# Minibinder contacts on an OmpR/PhoB-type domain

The starting design is a helical minibinder of 82 residues, set against an OmpR/PhoB-type domain-containing protein from Massilia. All structures and outcomes here are computational predictions, and none comes from an experiment.

Target sequence: MMGTMTRDERAGYTLSFADFDIEPRLRRLSRGGAVVRIGARAFDILWLLAEAPGQVLEHRYLLERAWAGRVVGEANLRVQIAALRRALDVEGVERYILNVPGRGYLLTAAVVRR

Starting binder: SKEDKLRQKFIEKFEKFAGELDEDFIEMIQSMSVEELLDLFKYFVEDMEEAGFYDDEEGKKFLKELKETYEKLKEEVKEVLQ

Co-folded model of the target and the binder:
Amino acid sequence: MMGTMTRDERAGYTLSFADFDIEPRLRRLSRGGAVVRIGARAFDILWLLAEAPGQVLEHRYLLERAWAGRVVGEANLRVQIAALRRALDVEGVERYILNVPGRGYLLTAAVVRR
Amino acid sequence: SKEDKLRQKFIEKFEKFAGELDEDFIEMIQSMSVEELLDLFKYFVEDMEEAGFYDDEEGKKFLKELKETYEKLKEEVKEVLQ
Repeated sequence: MMGTMTRDERAGYTLSFADFDIEPRLRRLSRGGAVVRIGARAFDILWLLAEAPGQVLEHRYLLERAWAGRVVGEANLRVQIAALRRALDVEGVERYILNVPGRGYLLTAAVVRR
Repeated sequence: SKEDKLRQKFIEKFEKFAGELDEDFIEMIQSMSVEELLDLFKYFVEDMEEAGFYDDEEGKKFLKELKETYEKLKEEVKEVLQ
């Protein structure tokens, strides 16, 4: 029933933490309304982390999901995490993405879905 | 160009320490300034430090070499931007 679709279903949703907004439908990251440029792999990783805030996402899981089943080495995850951290850096003290040695990464911030 | 040669060196150094990189990363590097690439390498060094795999002497040597490589790249970026 198209006339009864929720606003969220028609417009997509936003995942917000700190002053960042993630808009999956638009594949867009912004900070305080200004677009933040990141690559497609880094965006997919951030999206995965923001869907599961506070949860450690394992290296293998992130590789499988962000590379859509392509077989790539772990190094590709690490360089994309570096790109993501650079994009999220606020005055050189970004700490939103935590490395959990031997396991993977997590997003530390509280995330609001709207 | 000098800038293009330095971009290739960044790719070489990323691959030396991280292993073979895919085309998505290579494409990203081609769109970045050398200043942005130096920033990226700095964050890469920080992530490698946080990984915790470098507790033994071999790992500590690896991290030292990685940090020295960063300082060398920093000087090369300065030279290109003069």

The binder covers the target helix that carries A75, V79, A82 and A83. Binder F14, A18, L21, F25, M28, L40 and F44 lie against this nonpolar patch, with acidic residues around them. At one end, binder D22 hydrogen-bonds to target W67 and N76, and D24 pairs with target R41 and R70. Along binder helix 3, E36, D39, D47 and E50 meet the target arginines R86, R85 and R78, while Y43 hydrogen-bonds to target D89.

Each variant is compared with the parent sequence, meaning the best design up to that point. All mutations are in the binder.

## Helix 2 and the surrounding contacts

The variant G19F, D24W, E50T, F53E is predicted to bind much more weakly. It cannot be placed reliably on the target, so its new contacts are unknown. It removes the acids that pair with target R41, R70 and R85, a plausible cost, though no single mutation can be blamed.

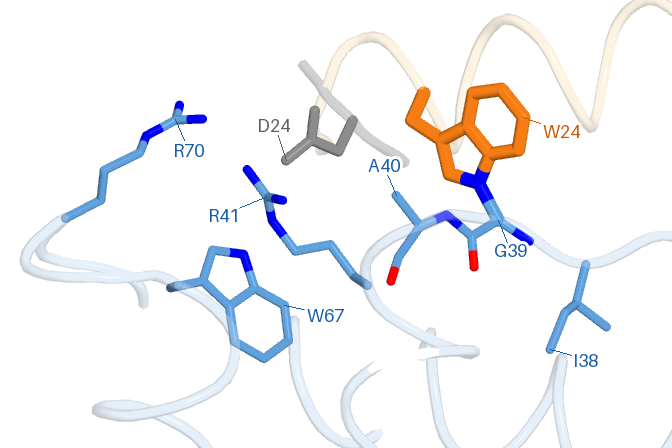
D24W near target R41, W67 and R70, with the old side chain gray, the new one orange and target residues blue. Only one of the repeated predictions is pictured each time, with dashes for its possible hydrogen bonds; the text follows the consensus of the predictions, so the two can differ.

With L21A, D24P, M28R and F44L, predicted affinity is far lower, and the binding position is again uncertain. Binder L21 and F44 cover target V79 in the parent, and M28 covers target A83. Smaller or charged replacements may weaken that cover, while proline removes the charge of D24 and could strain helix 2.

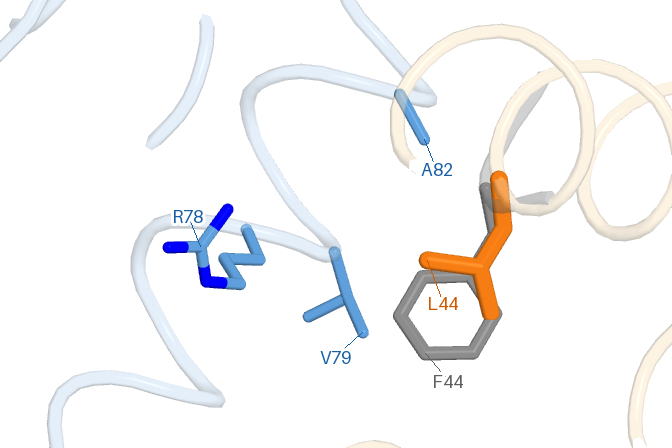
F44L beside target R78, V79 and A82, with the variant laid onto the parent's pose.

## The end of helix 3 and the following loop

G52E is predicted to be harmless, leaving binding about the same. Neither glycine nor glutamate makes lasting contact with the target from this loop, so the added charge appears to have no partner. The parent is kept.

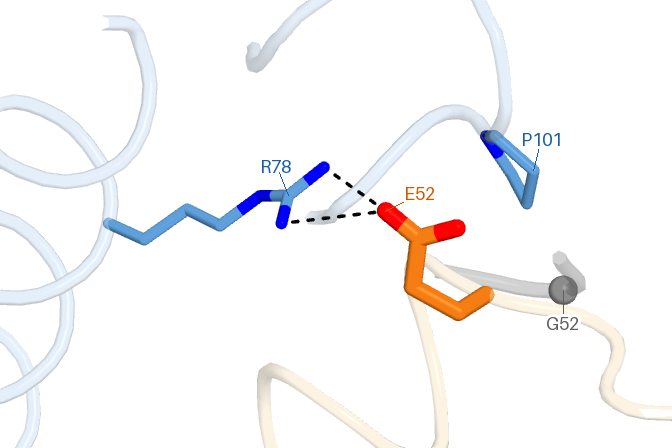
G52E with target R78 and P101.

A51L is predicted to impair binding. The alanine only grazes target R78, N99 and P101, whereas leucine rests against R78. Binder E36 gains a salt bridge to target R37, but D47 loses its bridge to R78 and E50 loses contact with N99. Nonpolar bulk may disturb this polar corner.

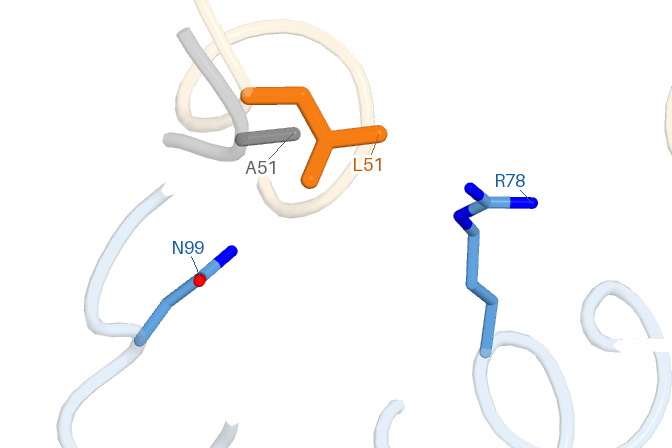
A51L beside target R78 and N99.

Predicted binding is essentially unchanged by F53H. The phenylalanine's faint contact with target R78 disappears, and binder M48 settles against that arginine instead. The ring seems to contribute little, and the variant is not carried forward.

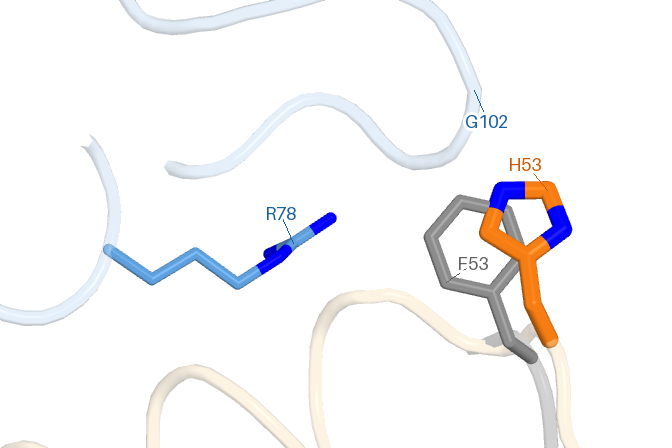
F53H with target R78 and G102.

A51E is predicted to improve binding. Where alanine hardly reaches the target, glutamate lies along R78, forms a salt bridge with it and hydrogen-bonds to N99 and the backbone of G102. These polar contacts, which a leucine side chain cannot make, apparently outweigh the loss of the bridges from binder E36 and D39 to target R86. This variant becomes the parent sequence.

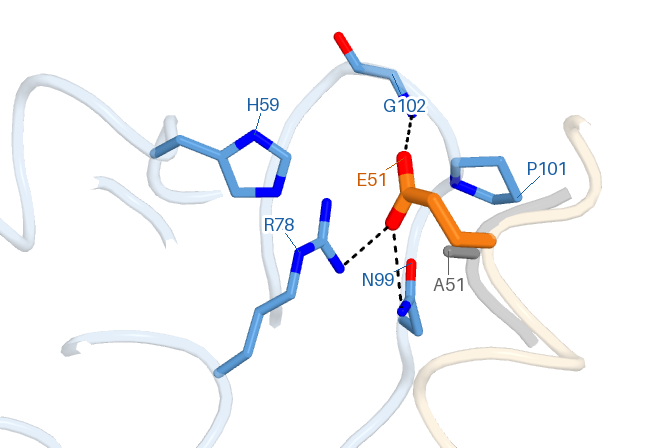
A51E among target R78, N99, P101 and G102.

## The central patch and its charged rim

F44E is predicted to be very harmful. The phenylalanine covers target V79, while glutamate lies against R78 without forming a salt bridge. Binder E36 regains its bridge to target R86, but E20 loses its backbone hydrogen bond to N76 and E51 no longer lies along R78. The likely cost is a charge replacing a ring at the nonpolar centre.

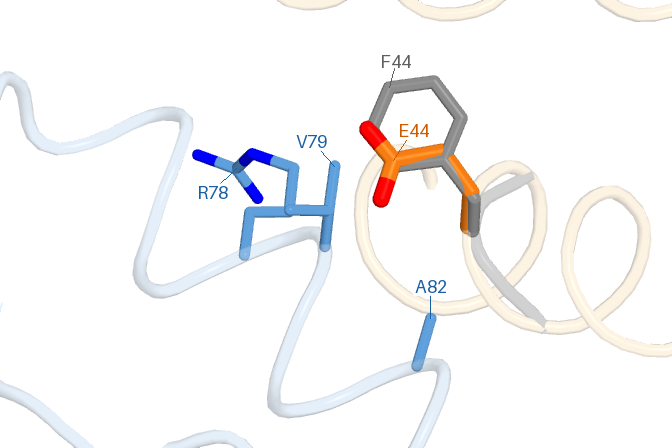
F44E beside target R78, V79 and A82.

Predicted affinity is lower for the combination F14W, D22E, M32I, E50L. Binder E22 keeps the hydrogen bond to target W67 and reaches R41 and R70, but gives up N76, and neighbouring D24 loses its bridge to R41. L50 still touches target N99 but cannot pair with R85, while W14 and I32 make much the same contacts as before. The lost polar contacts may explain the decline, though their shares cannot be separated.

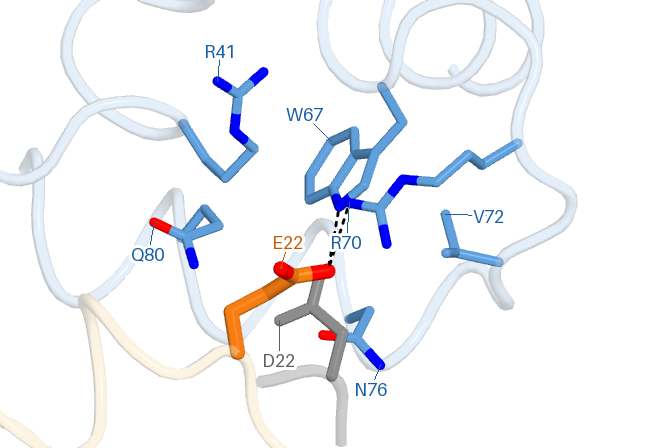
D22E among target R41, W67, R70 and N76.

The F25E variant is predicted to bind more weakly. The ring on target V79 gives way to a glutamate against R78, and the whole binder adopts a different pose. A negative charge may be hard to accommodate over the valine.

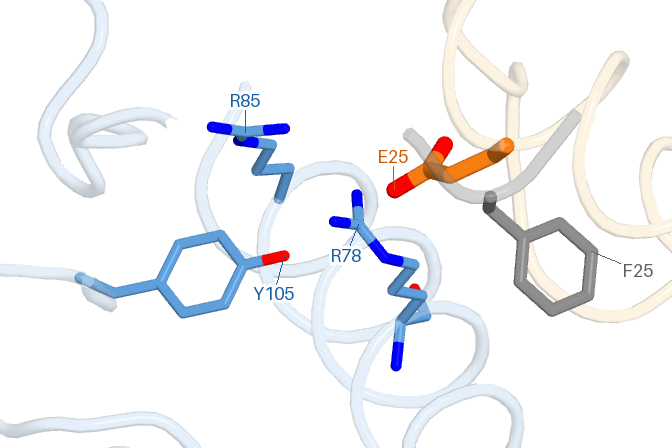
F25E near target R78, R85 and Y105, with the old binder laid onto the new pose.

Together, E36Q, D39Y, D47Y and F53D are predicted to impair binding severely, and no dependable complex emerges. In the parent, binder D47 bridges target R78 and R85 and hydrogen-bonds to N99 and Y105, while E36 pairs with target R37. Stripping acids from this arginine-facing side of helix 3 is a likely cause.

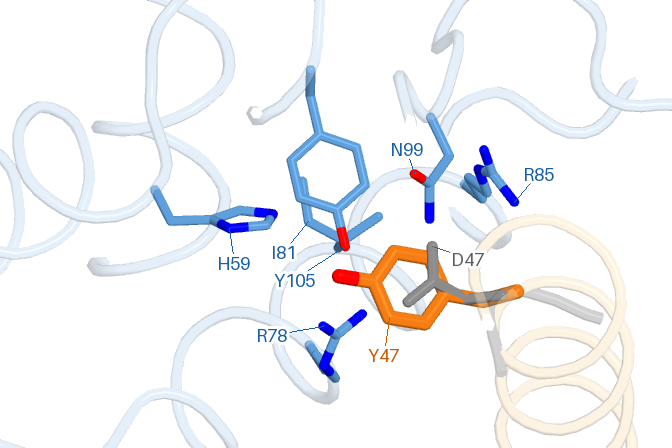
D47Y among target R78, R85, N99 and Y105, with the variant laid onto the parent's pose.

## The polar contacts on either side of the patch

The variant F25N, D47E, M48T, E51R is predicted to bind more tightly. Binder N25 keeps the phenylalanine's contact with target V79 and, being small, polar and uncharged, adds hydrogen bonds to N76 and Q80. T48 hydrogen-bonds to target R78, which methionine only brushes. E47 holds R78 and Y105 but lets go of R85 and N99.

Binder R51 trades the glutamate's polar contacts for a salt bridge to target E74, despite sitting near the like charge of R78. Binder L21 and F44 also come off target V79 as F14 closes on it. This comparison cannot apportion the gain, and all four mutations pass into the new parent sequence.

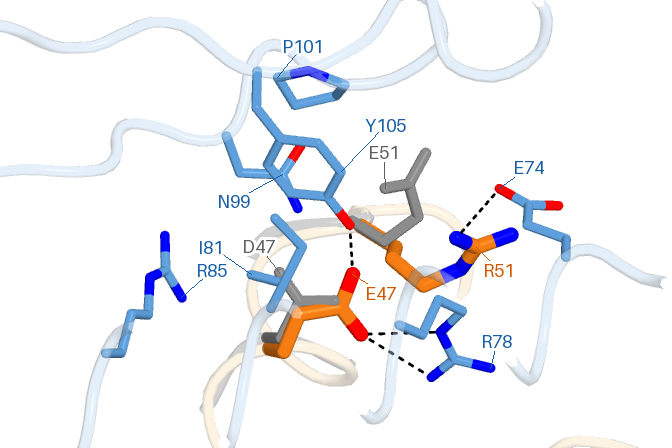
D47E and E51R near target E74, R78, R85 and Y105.

Predicted binding is far weaker with E23Q, D24P, Y43Q and E46V, a variant whose placement is unresolved. It removes the ring of binder Y43, which spans target A82, R85 and R86 and bonds to D89. It also removes the acids pairing with target R41, R70 and R95, and any of these losses could contribute.

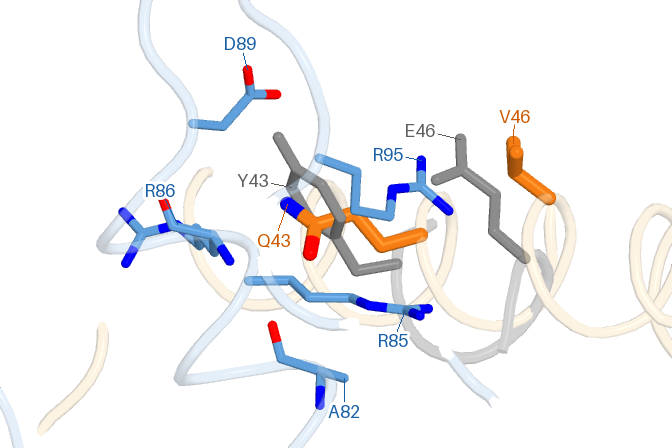
Y43Q and E46V near target A82, R86, D89 and R95, with the variant laid onto the parent's pose.

The set E20D, L21H, E23D, F44H is predicted to be strongly harmful, and it too lacks a trustworthy pose. The acid swaps keep their charge, but the histidines replace nonpolar side chains lying against target A75 and R78. Added polarity near the centre is one possible explanation.

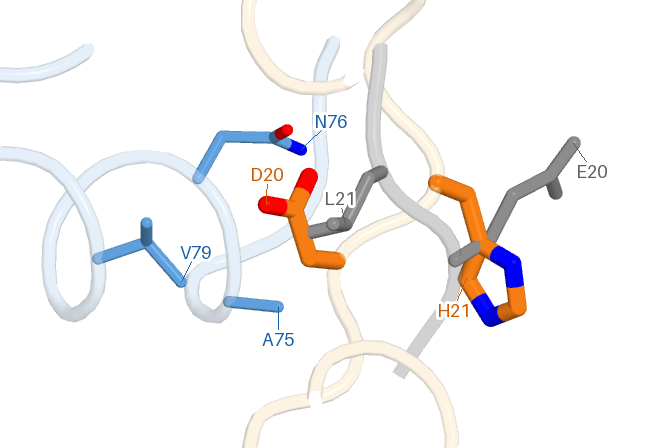
E20D and L21H near target A75, N76 and V79, with the variant laid onto the parent's pose.

F17Q, G19W, Y43L and R51D together make predicted affinity much lower. Positions 17 and 19 remain marginal to the interface. Binder L43 still touches target A82 and R86 but loses R85 and the hydrogen bond to D89, and D51 pairs with target R78 instead of E74. Binder N25 also loses its hold on V79 and the N76 backbone, so the damage may be spread across the site.

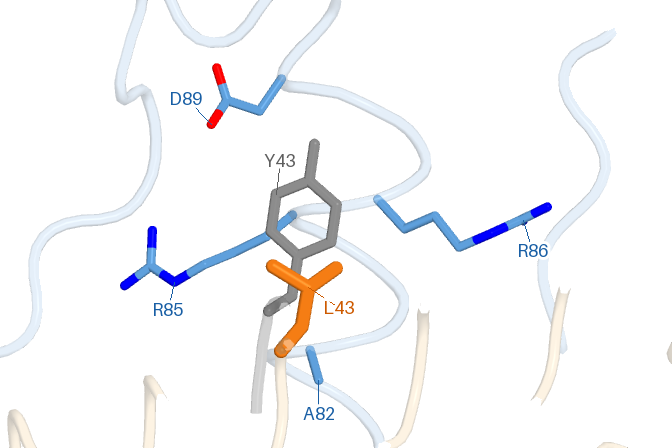
Y43L beside target A82, R85, R86 and D89.

The variant E20F, E36I, L40A, E50R is predicted to bind far more weakly, with no reliable fit to inspect. Alanine would leave a gap where binder L40 covers target A82 and A83. E36I removes bridges to target R37 and R86, and E50R puts a positive charge where an acid pairs with R85 and R95. These are candidate causes only.

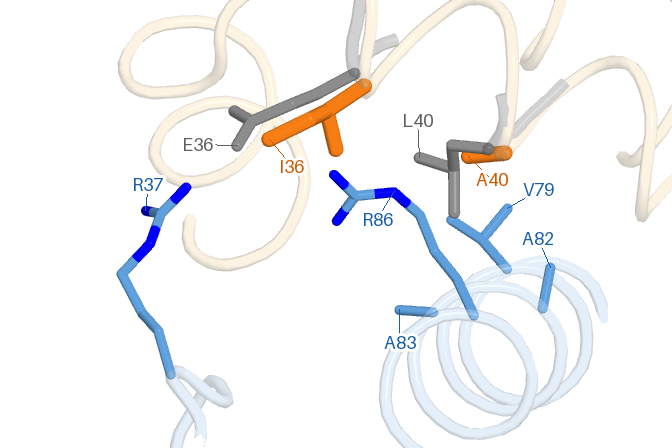
L40A and E36I near target R37, A82, A83 and R86, with the variant laid onto the parent's pose.

## Helix 3 beside target R78

R51E is predicted to impair binding greatly. The glutamate hydrogen-bonds to target N99 and Y105, but the bridge to E74 is gone. Binder E47 switches its salt bridge from target R78 to R85, and A18 leaves target A75. Arginine therefore matters in this parent, although glutamate is favored over alanine in the starting design. The preference probably depends on the neighbours, since here glutamate forms no bridge to R78.

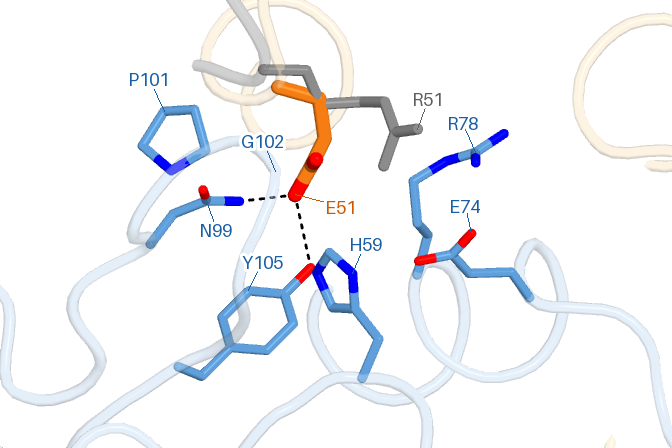
R51E among target E74, R78, N99 and Y105.

E47D leaves predicted affinity about the same. Aspartate keeps the bridge to target R78 and the hydrogen bond to Y105 and adds one to N99, while binder D39 loses its bridge to target R86. Either acid appears to serve, and the parent keeps E47.

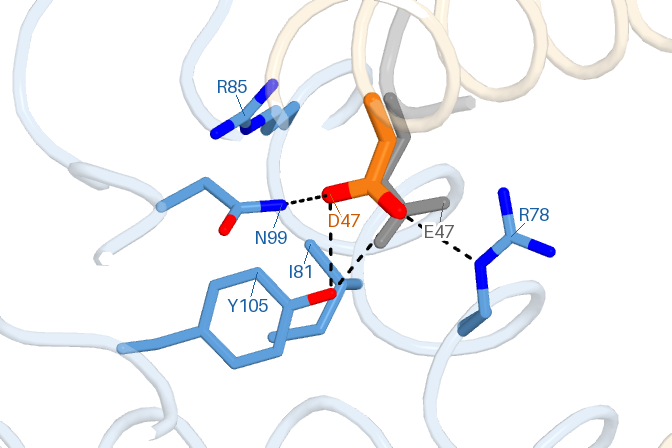
E47D among target R78, R85, N99 and Y105.

## The interface as a whole

The best design carries F25N, D47E, M48T and A51R relative to the start. It is predicted to bind far more tightly than the starting design, with a confidently modelled interface.

Final binder: SKEDKLRQKFIEKFEKFAGELDEDNIEMIQSMSVEELLDLFKYFVEETEERGFYDDEEGKKFLKELKETYEKLKEEVKEVLQ

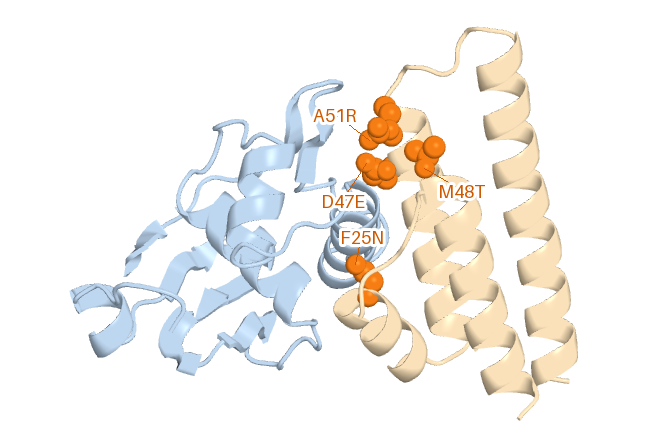
The final complex, with the target pale blue, the binder pale orange and side chains that differ from the start as orange spheres.

The predictions favor nonpolar cover over target A75, V79, A82 and A83, supplied by binder F14, A18, L21, M28 and L40, with F44 alongside on target R78. Binder Y43 extends that cover and bonds to target D89. At position 25, a neutral asparagine can touch V79 while bonding to N76 and Q80, though its benefit is never tested alone.

Around this centre, the predictions favor acids facing the target's arginines: binder D22 and D24 toward R41 and R70, E36 and D39 toward R37 and R86, and E46 and E50 toward R85 and R95. The evidence for these comes from modelled contacts and combined mutations. Target R78 is met by either acid at binder position 47 and by the hydroxyl of T48. In that setting, position 51 favors an arginine that reaches target E74.

Binder positions 52 and 53 tolerate the single changes tried. The predictions argue against glutamate at 25 or 44, leucine at 51, an acid at 51 in the final setting, and combinations that strip acids from the rim or remove Y43.